Interviewer: The target is a Roadblock/LAMTOR2 domain-containing protein from Nitrososphaerota, with this sequence: MRLDDREFTIFILKAINGCFISISEGNAHRLGALNVSLAGSVGTSTARVIPSKHDSVFLDMLSQRVASMLNGICIISMSINAPLATTVMKSIMNNIVAYLSDKGNAT

The binder starts as: DIDDKSEKELLREFKKYIKRFKKFLLKIMEKYGLEDDDEEIEFFELTEEEEESFRESIMKYPEIFNEFRDFFKNAMENPEDLEFFVIQ

A model of the two together, with the target as the first chain:
Amino acid sequence: MRLDDREFTIFILKAINGCFISISEGNAHRLGALNVSLAGSVGTSTARVIPSKHDSVFLDMLSQRVASMLNGICIISMSINAPLATTVMKSIMNNIVAYLSDKGNAT
Amino acid sequence: DIDDKSEKELLREFKKYIKRFKKFLLKIMEKYGLEDDDEEIEFFELTEEEEESFRESIMKYPEIFNEFRDFFKNAMENPEDLEFFVIQ
């Protein structure tokens, strides 16, 4: 996935109780920022387990959106080389939401 | 079925990532009275600040951390229940 002359790889591992999303730039395998949201009866709780230097608000919004969509847990690991432009943030979020909405599986 | 190799390579790398992440989690969770099976696996590095943040998060959000641990544990125990996506 190439955005703003940067190359991103997004892995999504979906289970019955939520999903794990890895956003990486290049071939980084290091644990970077780690953000977790859990949908509950009152709303969605978020923990910045390992805060992002650059994009903590974006990770909060993304994990909360996905956790709410799945009514479960959303775990995001992000390892990027520089801050994300707003247009890149929107594109990443829209792509993830679109894939998960298509896999929402209302039987 | 021309593209199967590329997807399988990415899945293999992702499994390594999860495995490293799981081992880091297990090490931290042992400090807080939880245990799981172990194997020899490379330990990934965190800075001293990142490790402290992780420890603080465990103590502050125990319900989230339990669900976080259970997600990866269930994923590794029941890989046939997983759906894997790559966005390129």
């Amino acid at each position: 996935m190439r955005l703003d002359d940067r190359e991103f790889t997004i892995f999504i591992l979906k289970a019955i109780n939520g999903c794990f999303i890895s956003i990486s730039e290049g071939n980084a395998h290091r644990l970077g920022a780690l953000n977790v949201s859990l949908a509950g009866s009152v709303g969605t709780s978020t923990a910045r387990v390992i805060p992002s230097k650059h994009d903590s608000v974006f990770l909060d919004m993304l994990s909360q959106r996905v956790a709410s969509m799945l009514n479960g847990i959303c775990i995001i690991s992000m390892s990027i080389n520089a801050p994300l432009a707003t247009t890149v943030m929107k594109s990443i979020m829209n792509n993830i939401v679109a894939y998960l909405s298509d896999k929402g599986n209302a039987t | 079925d021309i593209d199967d190799k590329s997807e399988k390579e990415l899945l293999r790398e992702f499994k390594k990532y999860i495995k490293r992440f799981k081992k880091f989690l297990l090490k931290i969770m042992e400090k807080y009275g939880l245990e799981d099976d172990d194997e020899e696996i490379e330990f990934f590095e965190l800075t001293e600040e990142e490790e402290e943040s992780f420890r603080e998060s465990i103590m502050k959000y125990p319900e989230i951390f339990n669900e976080f641990r259970d997600f990866f544990k269930n994923a590794m125990e029941n890989p046939e229940d997983l759906e894997f996506f790559v966005i390129q």

Designer: All structures and outcomes here are computed from predicted models of the interface, not measured.

Interviewer: The first step changes the binder by Glu50Gln/Phe71Leu/Phe84Tyr. What happens?

Designer: Originally, Glu50 forms a salt bridge with target Arg30, Phe71 rests in a target patch including Phe20, Ile73 and Ile75, and Phe84 touches target Phe11. The variant underperforms in silico and is dropped. It has no reliable predicted placement, so contacts cannot show which replacement is responsible.

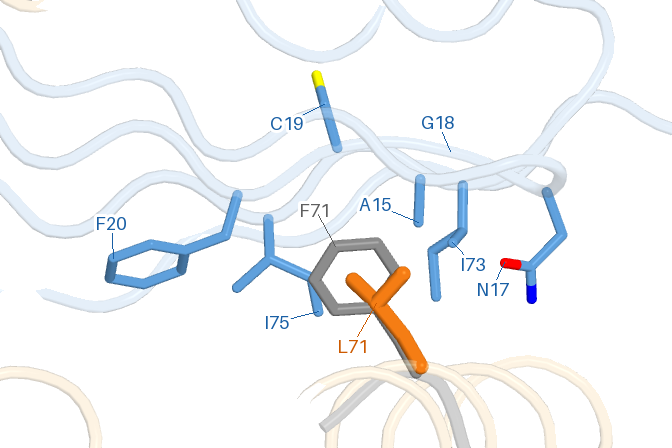
Phe71Leu is shown with the old side chain gray, the new one orange, and target residues including Phe20, Ile73 and Ile75 blue. These views use one predicted model apiece and draw its polar contacts as dashes; the description keeps to bonds found in a majority of the models.

Interviewer: What about Glu13Arg/Phe44Pro/Phe72Leu?

Designer: Glu13 has no stable target contact, Phe44 touches target Leu31, and Phe72 meets target Phe20 and Ile75. The result is about level with the start, which stays. Pro44 still reaches Leu31, while Leu72 loses its contacts. Binder Phe14 gains contact with target Val49, perhaps compensating.

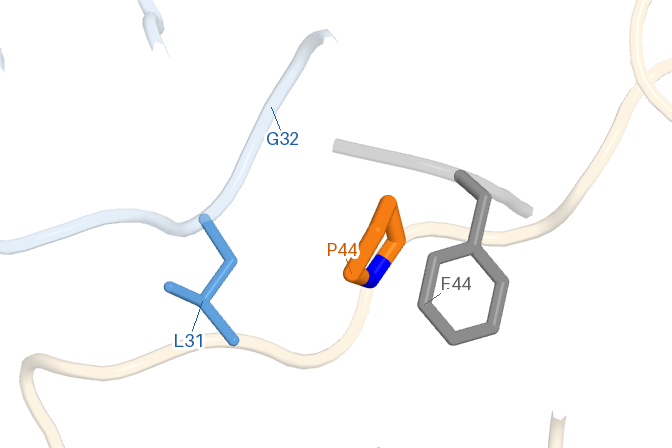
Phe44Pro appears beside target Leu31 and Gly32, with the old binder laid onto the new pose.

Interviewer: And Asp81Glu, in a loop?

Designer: Asp81 only grazes target Lys14 and Ala15. The score hardly moves, so the replacement is not kept. Glu81 brushes target Lys14 and Ile16, suggesting that a longer acid remains peripheral.

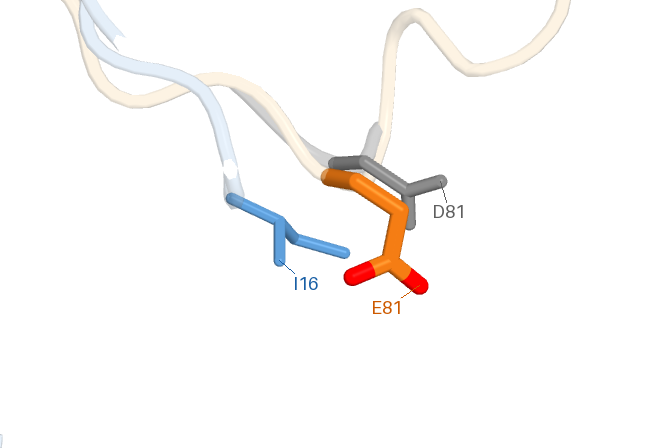
Asp81Glu is shown near target Ile16.

Interviewer: How does Ile18Leu/Ser53Asn/Leu82Pro fare?

Designer: Ile18 lacks a steady partner, Ser53 hydrogen-bonds to the backbone of target Val49, and Leu82 lies against target Leu13 and Ala15. This combination is inferior by the score and is discarded. Asn53 adds a bond to the backbone of target Arg48, but binder Ser57 leaves Val49 and Pro82 loses Ala15. Those losses may outweigh the gain.

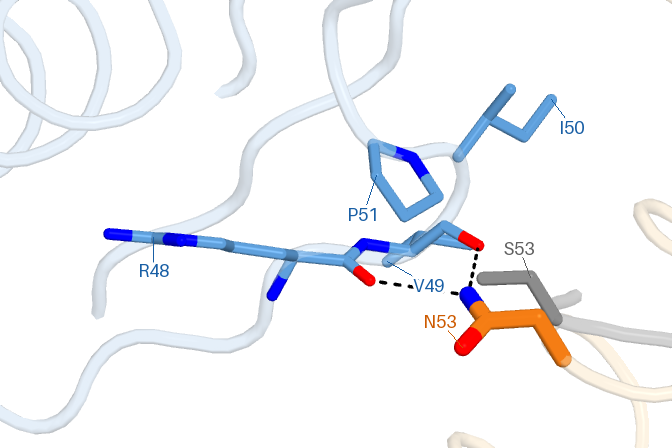
Ser53Asn is shown along target Arg48 to Pro51.

Interviewer: What comes of Arg20Thr/Ser53Phe/Ile87Thr?

Designer: Arg20 makes no lasting contact, and Ser53 has its bond to target Val49. Ile87, on the binder's strand, pairs backbones with target Ile10 and nestles among target Ile10, Asn95, Ile96 and Tyr99. The variant underperforms in silico, so the start stands. Phe53 touches the target but cannot make serine's hydrogen bond, and Thr87 retains only Ile10. Either loss could matter.

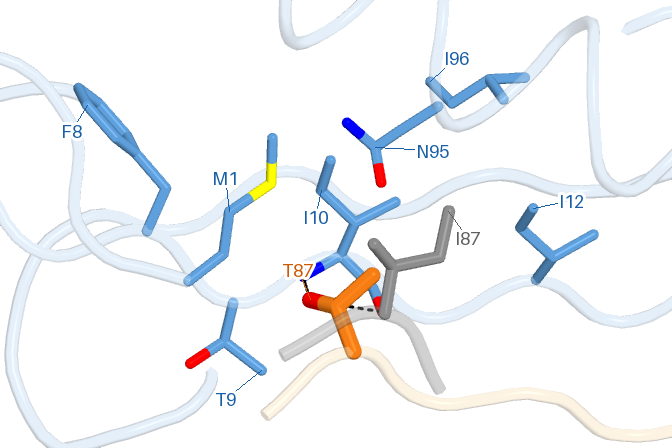
Ile87Thr is shown with target residues including Ile10, Asn95 and Ile96.

Interviewer: What does Phe14Lys do in the first helix?

Designer: Phe14 has no consistent target contact in the starting design. The outcome is essentially unchanged, and phenylalanine stays. Lys14 finds no partner either, which probably explains why the charge is tolerated.

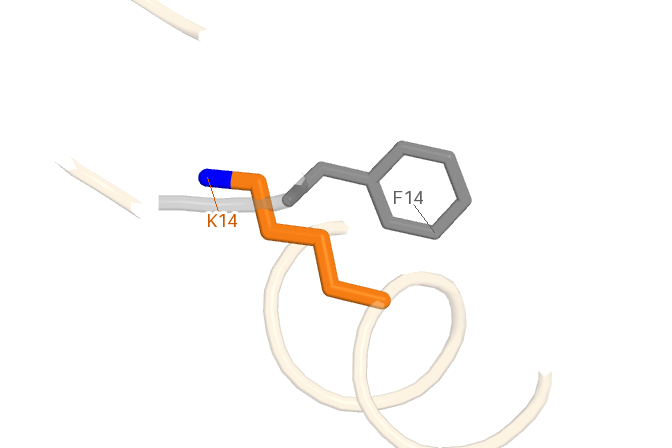
Phe14Lys is shown with the old binder laid onto the new pose and no target residue close enough to draw.

Interviewer: And Phe24Trp, in the same helix?

Designer: Phe24 also lacks a steady contact. The designs roughly tie, so the start is retained. The larger ring reaches target Leu13, but binder Val86 loses target Phe11, so contacts may simply be redistributed.

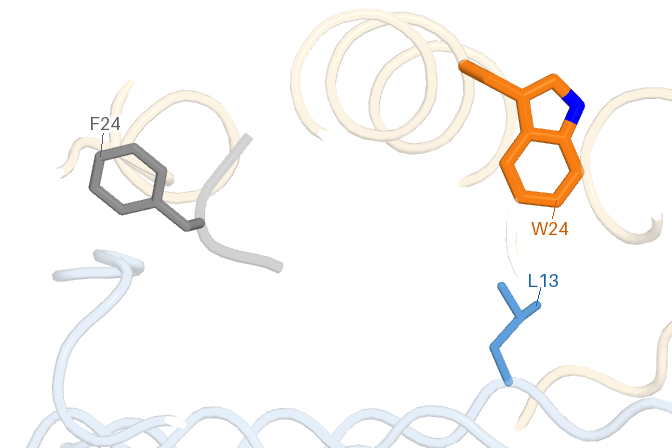
Phe24Trp appears near target Leu13, with the old binder overlaid on the new pose.

Interviewer: What happens with Asp81Asn?

Designer: Asp81 sits at the fringe of target Lys14 and Ala15. There is no appreciable change by the score, and aspartate remains. Asn81 skims the same residues. Taken with the glutamate result, this suggests that the charge here matters little.

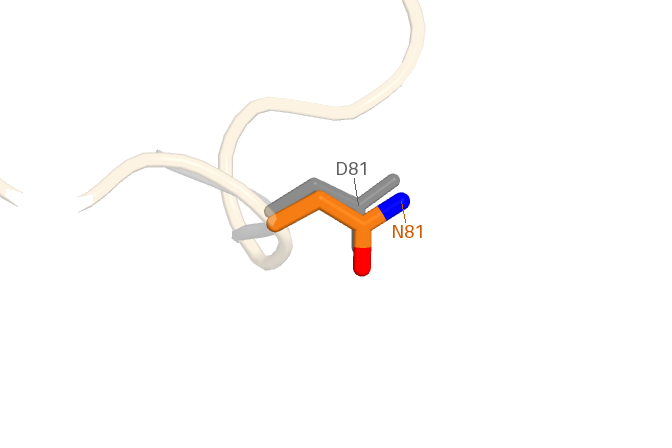
Asp81Asn is shown with no target residue near enough to draw.

Interviewer: How about Arg20Met/Phe24Pro/Ala75Gly?

Designer: None of these helical residues holds a steady target contact. The variant comes out about even and is not adopted. The new residues make none either. Proline and glycine often destabilize helices, but an assessment of the interface may miss that cost.

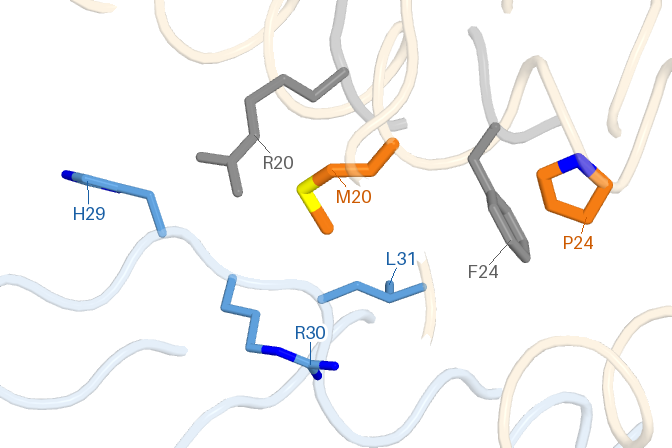
Arg20Met/Phe24Pro is shown with target His29, Arg30 and Leu31.

Interviewer: What about Phe68Met, in the fourth helix?

Designer: Phe68 lies against target Leu34, Val36 and Ile75. The replacement outperforms the start in silico, giving the best design so far. Met68 keeps only Ile75, so added contact does not explain the gain. A flexible nonpolar chain may fit this surface more comfortably than a rigid ring.

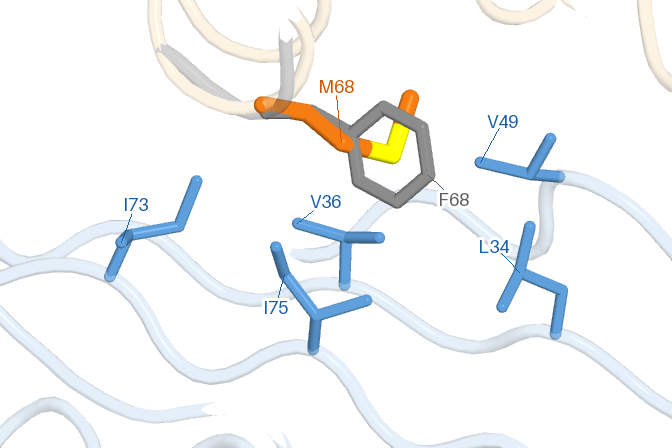
Phe68Met is shown with target residues including Leu34, Val36 and Ile75.

Interviewer: With Met68 carried forward, what does Phe65Trp/Ala75Ser/Gln88Met do?

Designer: Phe65 touches target Val49, Ala75 has no regular partner, and Gln88 shares a backbone hydrogen bond with target Met1. The variant roughly matches the best design so far and is set aside. Trp65 loses its contact, Ser75 gains none, and Met88 only brushes Met1, so the old contacts seem dispensable.

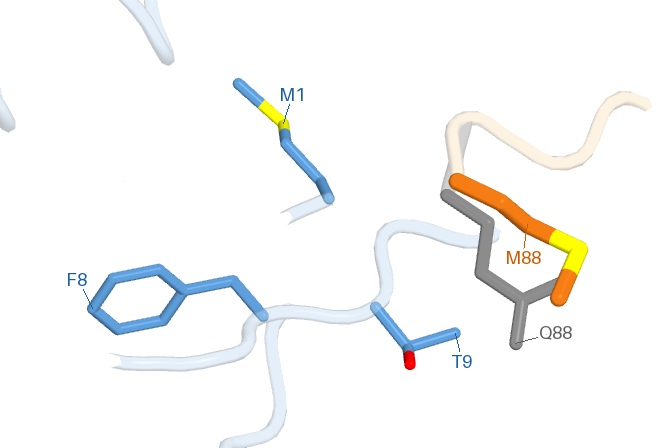
Gln88Met is shown near target Met1, Phe8 and Thr9.

Interviewer: And Phe85Glu, on the strand?

Designer: Phe85 pairs backbones with target Ile12, and its ring meets target Ile12, Lys14, Tyr99 and Lys103. The score is much the same, and phenylalanine stays. Glu85 preserves the backbone bond and touches Tyr99, suggesting that strand pairing matters more here than the ring.

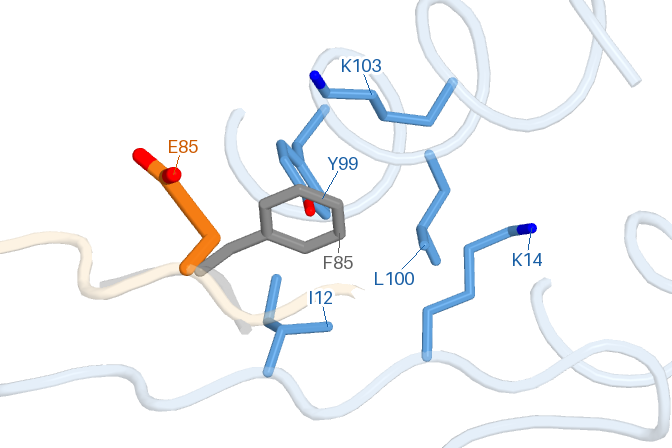
Phe85Glu is shown with target Ile12, Lys14, Tyr99, Leu100 and Lys103.

Interviewer: What follows from Asp38Thr/Phe84Asp/Ile87Arg?

Designer: Asp38 is a loop residue without stable contacts. Phe84 covers target Phe11 and Leu13, and Ile87 sits between target Ile10 and the helix bearing Ile96 and Tyr99. This variant is far inferior by the score and is rejected. Its placement is too uncertain to read contacts from. Putting charges into largely nonpolar sites is a plausible cause, though neither replacement is tested alone.

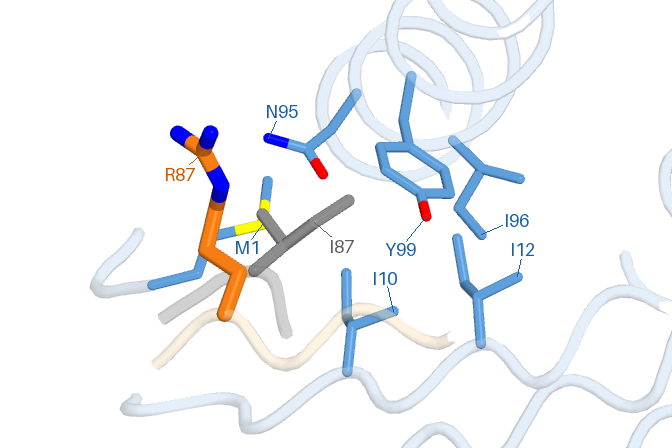
Ile87Arg is shown with target residues including Ile10, Ile96 and Tyr99.

Interviewer: How does Ile18Val compare?

Designer: In the best design so far, Ile18 touches target Leu31. Shortening it makes no real difference in silico, and isoleucine is retained. Val18 loses the contact while binder Met68 gains target Val36, so the loss appears minor or offset.

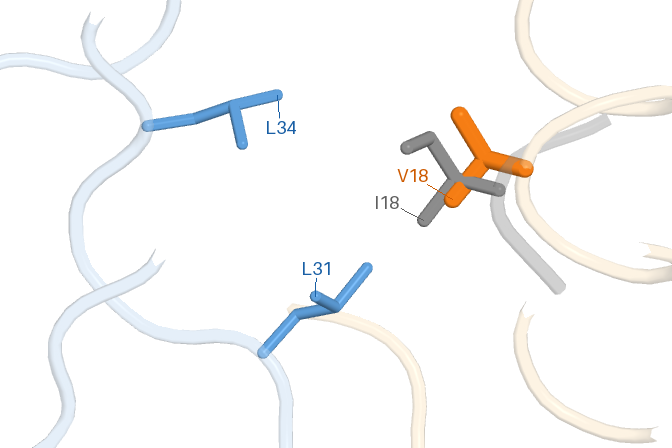
Ile18Val is shown near target Leu31 and Leu34.

Interviewer: And Ile87Val by itself?

Designer: Ile87 occupies the site lined by target Ile10, Asn95, Ile96 and Tyr99. The result is a near tie, and the replacement is not kept. Val87 holds the backbone bond and trades Ile96 for target Ile12. Valine resembles threonine in shape, hinting that polarity may have hurt the earlier Thr87 variant, although other replacements accompanied that one.

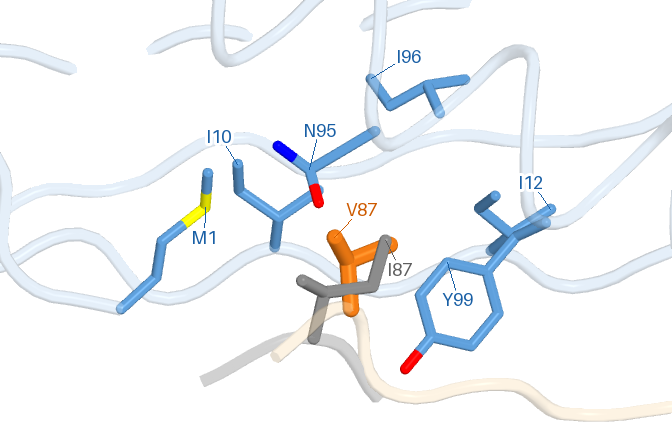
Ile87Val is shown with target residues including Ile10, Ile12 and Tyr99.

Interviewer: What about Phe54Arg/Glu67Asn/Ile87Phe?

Designer: Phe54 touches target Val49, Glu67 touches target Leu38, and Ile87 fills the site just described. Performance in silico is about equal, so nothing carries forward. Arg54 and Asn67 keep those partners, while Phe87 adds target Phe11 and Ile12. That site apparently accepts nonpolar side chains of several sizes.

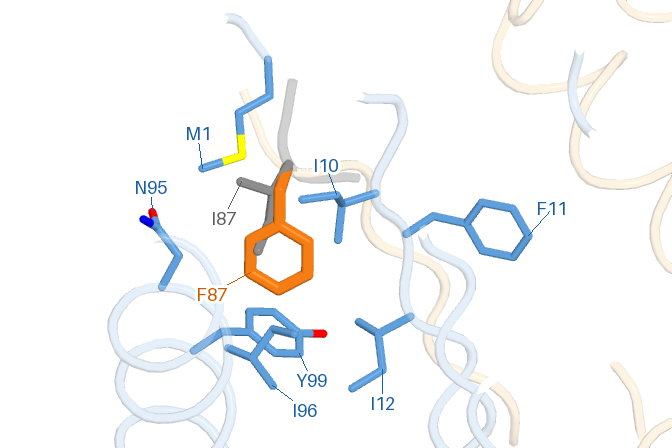
Ile87Phe is shown with target residues including Ile10, Phe11, Ile12 and Tyr99.

Interviewer: What happens with Phe54Val/Tyr61His/Phe84Val?

Designer: Phe54 meets target Val49, Tyr61 rests on target Ala47 from a loop, and Phe84 covers target Phe11 and Leu13. The variant is far superior by the score and becomes the best design so far. All those contacts survive. Val54 also reaches target Ile50, His61 hydrogen-bonds to the backbone of target Thr46, and binder Glu50 regains its salt bridge with target Arg30. Smaller side chains may allow a closer fit, and valine suits a strand, but no single replacement can take the credit.

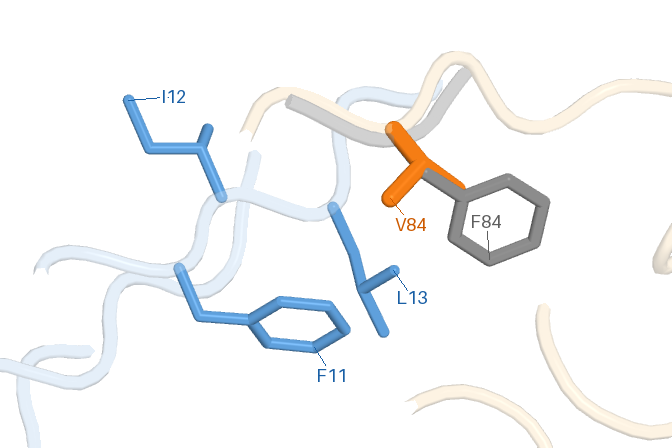
Phe84Val is shown beside target Phe11, Ile12 and Leu13.

Interviewer: From that design, what does Val54Ile/Met68Phe/Ala75Pro do?

Designer: Val54 touches target Val49 and Ile50, Met68 touches target Ile75, and Ala75 has no steady partner. The variant underperforms by a wide margin in silico and is dropped. Ile54 adds a backbone bond to Val49, Phe68 adds target Val36, and Pro75 gains nothing. However, the salt bridge to target Arg30 disappears, as do the contacts of binder Phe65 and Phe72. The restored ring or a proline may disturb the fourth helix, though their effects cannot be separated.

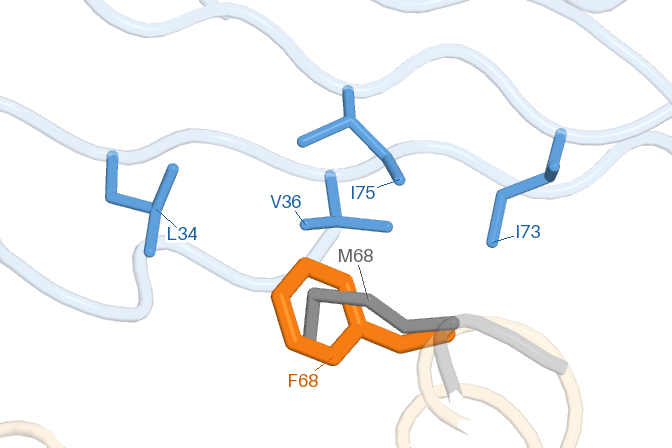
Met68Phe is shown with target Leu34, Val36, Ile73 and Ile75.

Interviewer: Which design is best overall?

Designer: The one carrying Phe54Val/Tyr61His/Phe68Met/Phe84Val. It far outperforms the start in silico, and its interface is predicted with confidence. Its sequence is: DIDDKSEKELLREFKKYIKRFKKFLLKIMEKYGLEDDDEEIEFFELTEEEEESVRESIMKHPEIFNEMRDFFKNAMENPEDLEVFVIQ

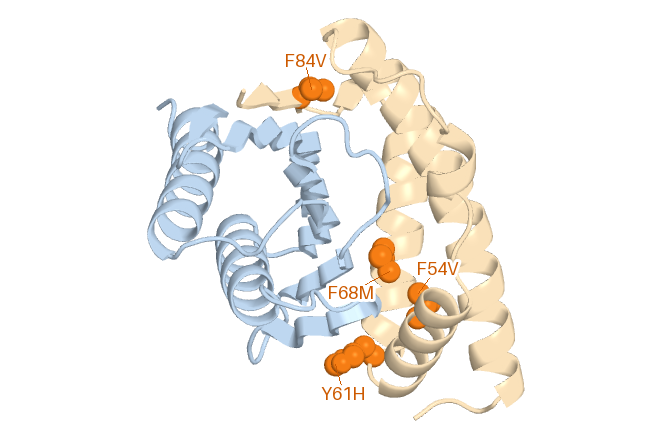
The whole final complex is shown with the target pale blue, the binder pale orange, and side chains that differ from the start as orange spheres.

Interviewer: What does this target want from a binder?

Designer: The predictions favor a strand whose residues 83, 85 and 87 pair with the backbone of target Lys14, Ile12 and Ile10. Nonpolar side chains seem to suit binder positions 84 and 87: valine against target Phe11 and Leu13 at the former, and isoleucine, valine or phenylalanine at the latter. Position 85 is more forgiving.

They also favor nonpolar cover from the binder's helices, with Ile64 on target Val36 and Leu38, Phe71 on target Phe20 and Ile73, and Met68 on target Ile75. Methionine over phenylalanine at 68 is the only gain traced to one replacement. Along target Thr46 to Ile50, the favored design combines a compact Val54 with hydrogen bonds to the target backbone from binder Ser53, Ser57 and His61, while binder Glu50 pairs with target Arg30.

On the evidence of combined replacements, the predictions argue against charge at binder positions 84 and 87, larger residues at 53, and proline at 75 or 82. They give no steady reward for extra bulk or extra contacts, and appear to favor side chains that fit without displacing their neighbours.